Designing an antibody against ketosteroid isomerase

This site on a cyanobacterial ketosteroid isomerase poses a mixed chemical problem. Its mostly helical surface sets acidic side chains, which need water or polar partners, beside methionine, leucine and aromatic rings, which favor burial. An antibody Fv has to accommodate both at once.

Target sequence: MSKELIEQAVAGYFDNMVAMNPQGWVDNFAEDGIVYDPVGNPPSIAHETFQDFFGMLSSFFKNIEISKDSIFISANQAAVKWTMKVVAKNDKNASTEGISIFEINEAGKIQKVSAYWDDTALRSQLQGSKNS

Starting Fv: VH: QVQLVQSGAEVKKPGASVKVSCKASGYIDTYSHIHWVRQAPGQGLEWMGRIQLKRGYTKYAPRLQDRVTMTRDTSTSTVYMELSSLRSEDTAVYYCARFEVDDPYDYWGQGTTVTVSS VL: DVVMTQSPLSLPVTLGQPASISCKSSQSLFSFRRMNVVHWFQQRPGQSPRRLIYKIDERASGVPDRFSGSGSGTDFTLKISRVEAEDVGVYYCMQYGLGPPTFGQGTRLEIK

Nobody has measured binding here: every structure and outcome comes from a computational prediction. Antibody residues carry H: for the heavy chain or L: for the light chain, target residues have no prefix, and numbering runs sequentially along each chain.

In the starting model, the second heavy-chain binding loop, CDR-H2, meets the target's Glu31, Glu48 and Asp52 with positive charges, while CDR-L1 lies against the hydrophobic region around Met56, Phe60 and Trp117. Each trial alters the template, meaning the best design so far.

1. H:R55P, in CDR-H2, makes predicted binding much weaker. The arginine rests against Glu31 and forms a salt bridge with it. Proline cannot supply that charge and also restricts the loop's backbone. Either could matter, but the variant has no reliable pose to distinguish them. The template is unchanged.

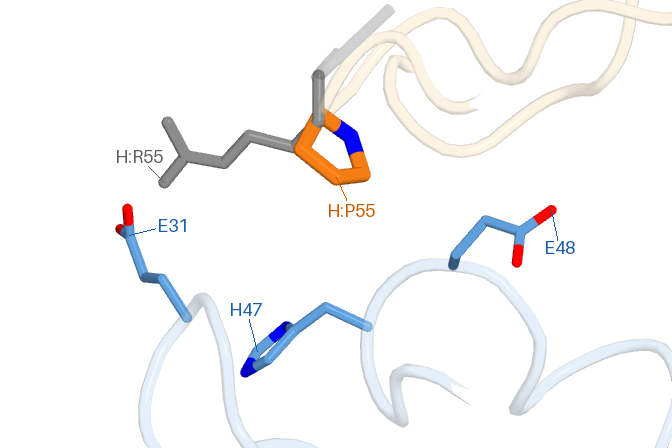
H:R55P laid onto the template's pose near Glu31, His47 and Glu48, with the old side chain gray, the new one orange and target residues blue. The close-ups each come from a single predicted structure, whose polar contacts are dashed; a bond that most other predictions lack is treated as absent in the text.

2. With L:D57E in CDR-L2 and L:G97W in CDR-L3, predicted affinity falls sharply. In the template, L:Asp57 pairs with Lys89 and L:Gly97 just grazes Met56. Glutamate keeps the charge but extends its reach, while tryptophan puts a large ring where there is no side chain. Crowding is plausible, though the new pose is uncertain and neither replacement can be blamed alone. Both are dropped.

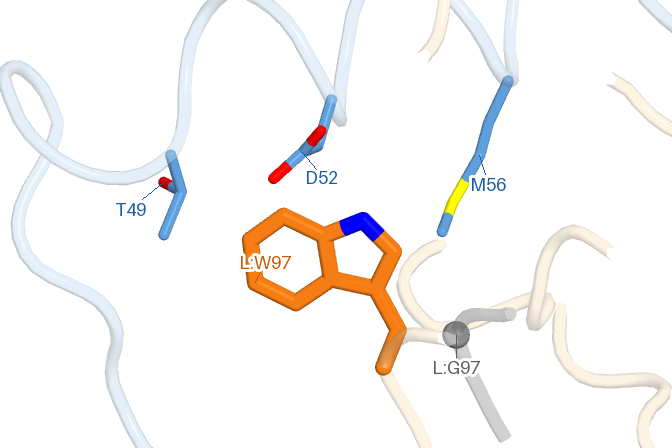
L:G97W with the target's Thr49, Asp52 and Met56.

3. The CDR-H2 replacement H:Y57P underperforms badly in silico. The tyrosine lies against Ile45 and Glu48, whereas the proline variant cannot be placed with confidence. Losing the broad ring probably removes useful packing, and proline may also distort the loop. Tyrosine stays.

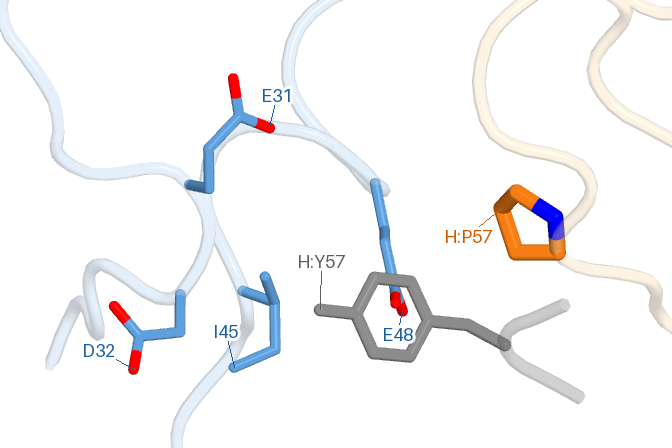
H:Y57P with the target's Glu31, Asp32, Ile45 and Glu48.

4. L:V37Y, in CDR-L1, is predicted to weaken binding greatly. Valine offers Met56 a compact nonpolar surface. The far larger tyrosine may not fit against that helix, although no dependable pose emerges to show a clash. The template keeps valine.

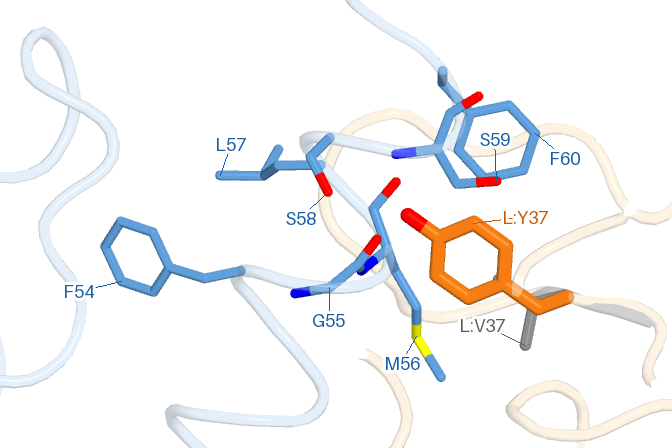
L:V37Y laid onto the template's pose, beside the target stretch from Phe54 to Phe60.

5. Predicted affinity is far lower with H:Q52H in CDR-H2. Glutamine makes a hydrogen bond to the backbone of His47. Histidine can form hydrogen bonds too, but its shorter, stiffer side chain may miss the required geometry. The variant's contacts remain unresolved, and it is set aside.

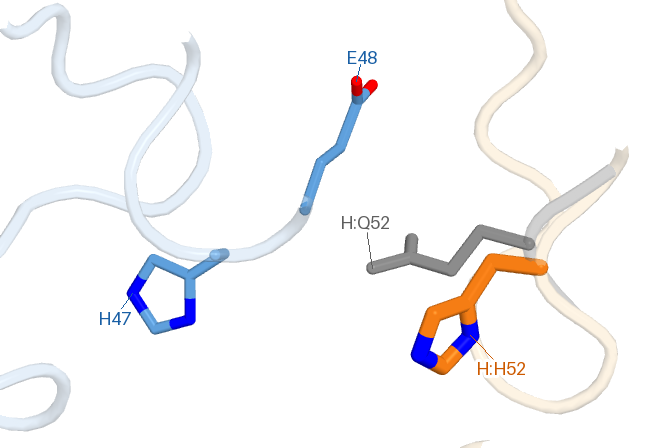
H:Q52H with the target's His47 and Glu48.

6. L:S31L, in CDR-L1, makes predicted binding stronger. Serine has no consistent partner on the target. Leucine only brushes Asp119, but its neighbor L:Phe30 gains packing against Leu126. The benefit may therefore come from how a larger, nonpolar residue seats the loop on the hydrophobic region. This variant becomes the template.

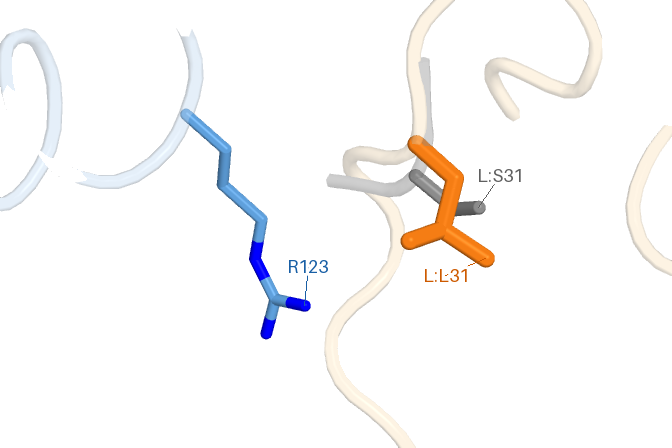
L:S31L with the target's Arg123.

7. At the same position, L:L31Q underperforms the new template by a wide margin in silico. Leucine's light touch on Asp119 gives way to a complex with no trustworthy pose. So slight a contact hardly explains the loss, but leucine now ranks above both serine and glutamine, suggesting that nonpolar character matters here. Leucine is retained.

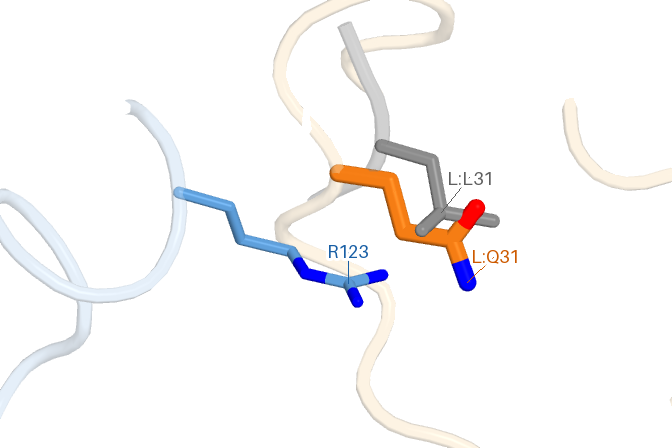
L:L31Q with the target's Arg123.

8. Combining H:Y31M in CDR-H1 with H:Y57K in CDR-H2 leaves predicted binding much weaker. H:Tyr31 sits against Phe50, and H:Tyr57 against Ile45 and Glu48. Both rings become flexible chains, which may cover those surfaces less well, even though lysine could in principle pair with Glu48. The pose is uncertain and the two effects cannot be separated. Neither replacement is kept.

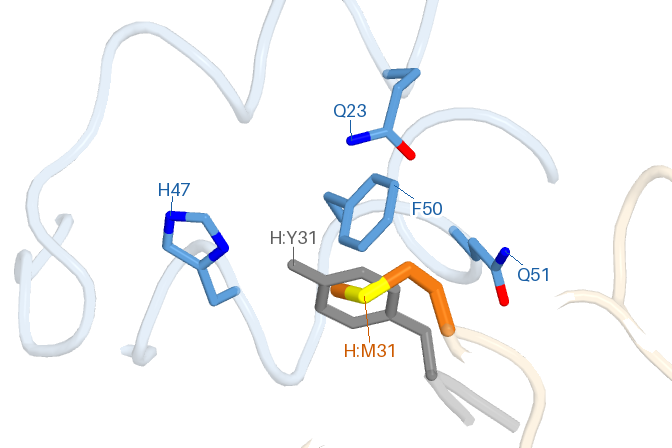
H:Y31M with the target's Gln23, His47, Phe50 and Gln51.

9. When H:K59N in CDR-H2 accompanies L:F32I in CDR-L1, predicted affinity falls steeply. The lysine only skims Glu48 and Thr49, while the phenylalanine nestles among Leu57, Phe61, Met84, Trp117 and Asp119. The pair removes both a positive charge near an acid and a well-surrounded ring. The ring looks the greater loss, but this trial neither isolates it nor yields a credible pose. The template stands.

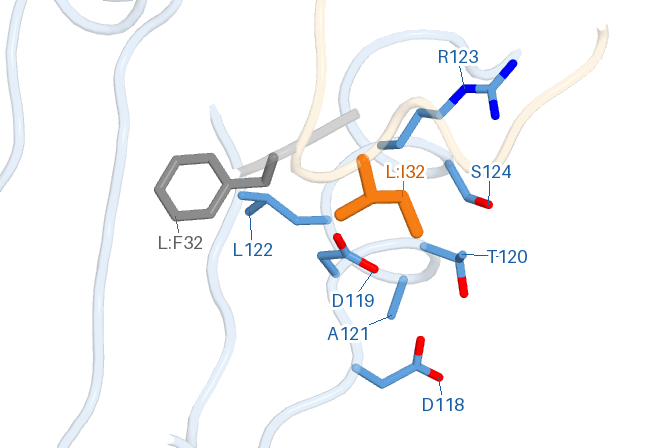
L:F32I laid onto the template's pose, beside the target stretch from Asp118 to Ser124.

10. H:E100G, in CDR-H3, is predicted to strengthen binding. The glutamate holds its negative charge close to Asp52, whereas glycine makes no lasting target contact. Relief of repulsion is the likely explanation, and it would require no new bond. Elsewhere, H:His33 trades a hydrogen bond to the backbone of Glu48 for packing against that residue. The replacement joins L:S31L in the template.

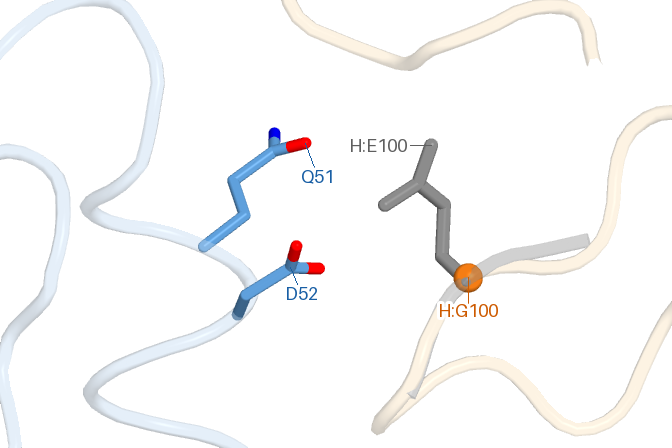
H:E100G with the target's Gln51 and Asp52.

11. With L:M35Y in CDR-L1, predicted affinity is much lower. Both side chains lie against Met56, so the visible differences are elsewhere. H:Asp102 gains a hydrogen bond to Ser58 and L:Phe32 reaches Met56, but packing is lost between L:Tyr96 and Met56 and between H:His33 and Glu48. The rigid ring may shift the interface where pliable methionine adapts, though these exchanges do not clearly explain so large a loss. Methionine stays.

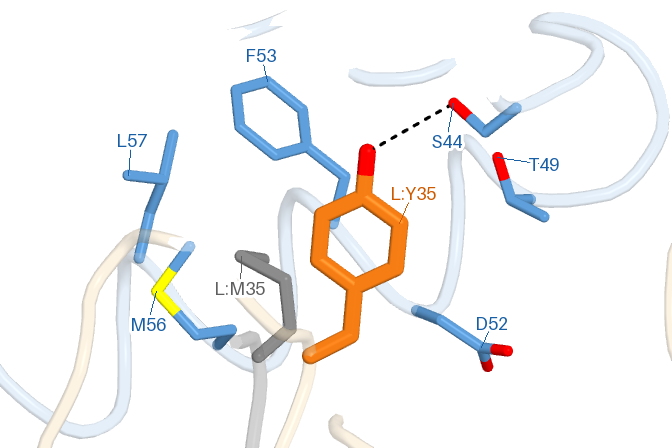
L:M35Y with target residues including Asp52, Phe53, Met56 and Leu57.

12. L:F32V, alone in CDR-L1, is predicted to weaken binding severely. In this template the phenylalanine contacts Phe61, Trp117 and Leu122, and with valine no convincing pose is found. Valine is hydrophobic but short and branched, so the position seems to need the ring's reach and flat face. That reading also fits the isoleucine in trial 9. Phenylalanine is retained.

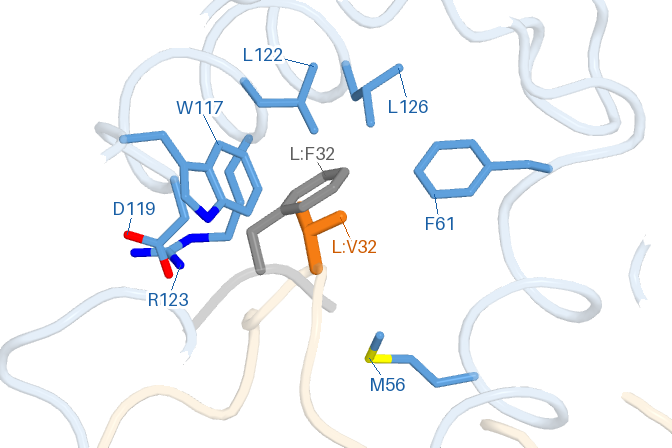
L:F32V with target residues including Phe61, Trp117, Leu122 and Leu126.

13. The CDR-L1 pair L:R34N and L:N36S outperforms the template in silico. L:Arg34 has no stable target contact, while the asparagine replacing it grazes Arg123. L:Asn36 lightly touches Phe60, and serine there brushes both Phe60 and Met56. These faint contacts explain little. Removing a positive charge near Arg123 may help, as may a smaller side chain within the loop, but neither replacement can claim the credit alone. Both are carried forward.

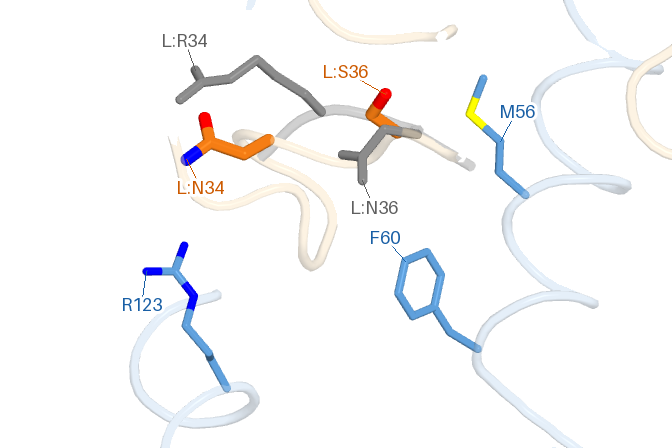
L:R34N and L:N36S with the target's Met56, Phe60 and Arg123.

14. Predicted binding is far weaker after H:V101Y in CDR-H3. Tyrosine keeps valine's contacts with Asp52, Gly55 and Met56, and H:Asp102 gains a hydrogen bond to Ser58. However, L:Phe30 and L:Met35 lose their packing against Phe60, as does L:Leu31 against Arg123. Extra bulk in the heavy chain may pry CDR-L1 from its seat. The template keeps valine.

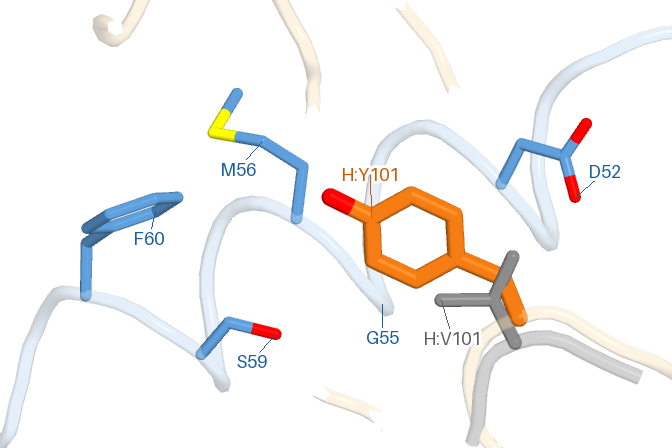
H:V101Y with the target's Asp52, Gly55, Met56, Ser59 and Phe60.

15. H:Y31F, in CDR-H1, leaves predicted affinity essentially unchanged. Either ring rests against Phe50, which suggests that the tyrosine hydroxyl adds little in this template. With no clear gain, tyrosine remains.

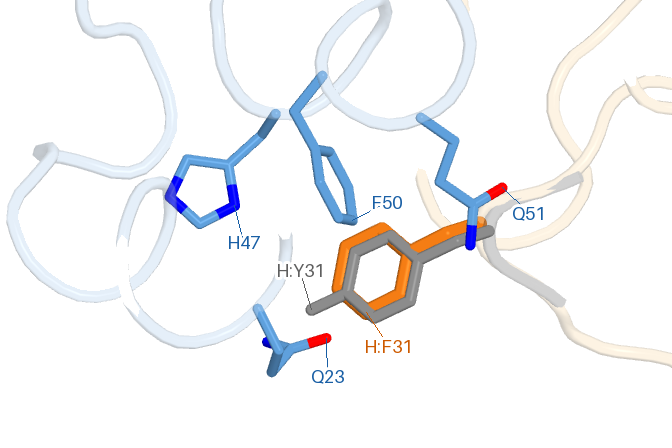
H:Y31F with the target's Gln23, His47, Phe50 and Gln51.

The best design overall comes from trial 13 and carries H:E100G, L:S31L, L:R34N and L:N36S. Its predicted binding is much stronger than that of the starting Fv, and its interface is modelled with confidence.

Final Fv: VH: QVQLVQSGAEVKKPGASVKVSCKASGYIDTYSHIHWVRQAPGQGLEWMGRIQLKRGYTKYAPRLQDRVTMTRDTSTSTVYMELSSLRSEDTAVYYCARFGVDDPYDYWGQGTTVTVSS VL: DVVMTQSPLSLPVTLGQPASISCKSSQSLFLFRNMSVVHWFQQRPGQSPRRLIYKIDERASGVPDRFSGSGSGTDFTLKISRVEAEDVGVYYCMQYGLGPPTFGQGTRLEIK

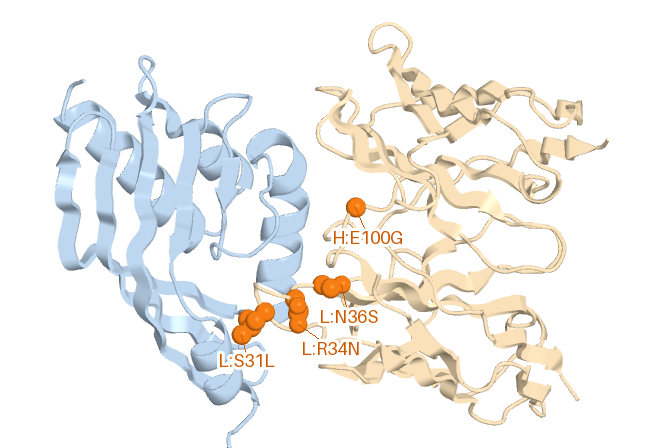
The whole final complex, with the target pale blue, the antibody pale orange and side chains that differ from the start as orange spheres.

On the target's hydrophobic region, the predictions favor a closely fitted, nonpolar CDR-L1. They prefer an aromatic ring at L:Phe32, which finally sits among Phe53, Leu57, Phe61 and Trp117, and a nonpolar chain at L:Leu31, against Phe61, Leu122 and Arg123. L:Phe30 covers Phe60 and Leu126, while flexible L:Met35 and compact L:Val37 and H:Val101 gather around Met56. The smaller polar residues L:Asn34 and L:Ser36 are favored as a pair.

On the polar surface, the favored design matches charges: H:Arg50 with Glu48 and Asp52, H:Arg55 with Glu31, L:Arg33 with Asp119, and L:Asp57 and L:Glu58 with Lys89, although most of these pairings are not tested individually. It keeps hydrogen bonds from H:Gln52 to the His47 backbone and from L:Tyr96 to Asp52. Rings at H:Tyr57 and H:Tyr31 add packing, with phenylalanine serving about equally at the latter.

The predictions argue against an acid at heavy-chain position 100 beside Asp52, proline at the tested CDR-H2 contacts, a small branched residue in place of L:Phe32, and tyrosine in place of the valines or methionine that surround Met56.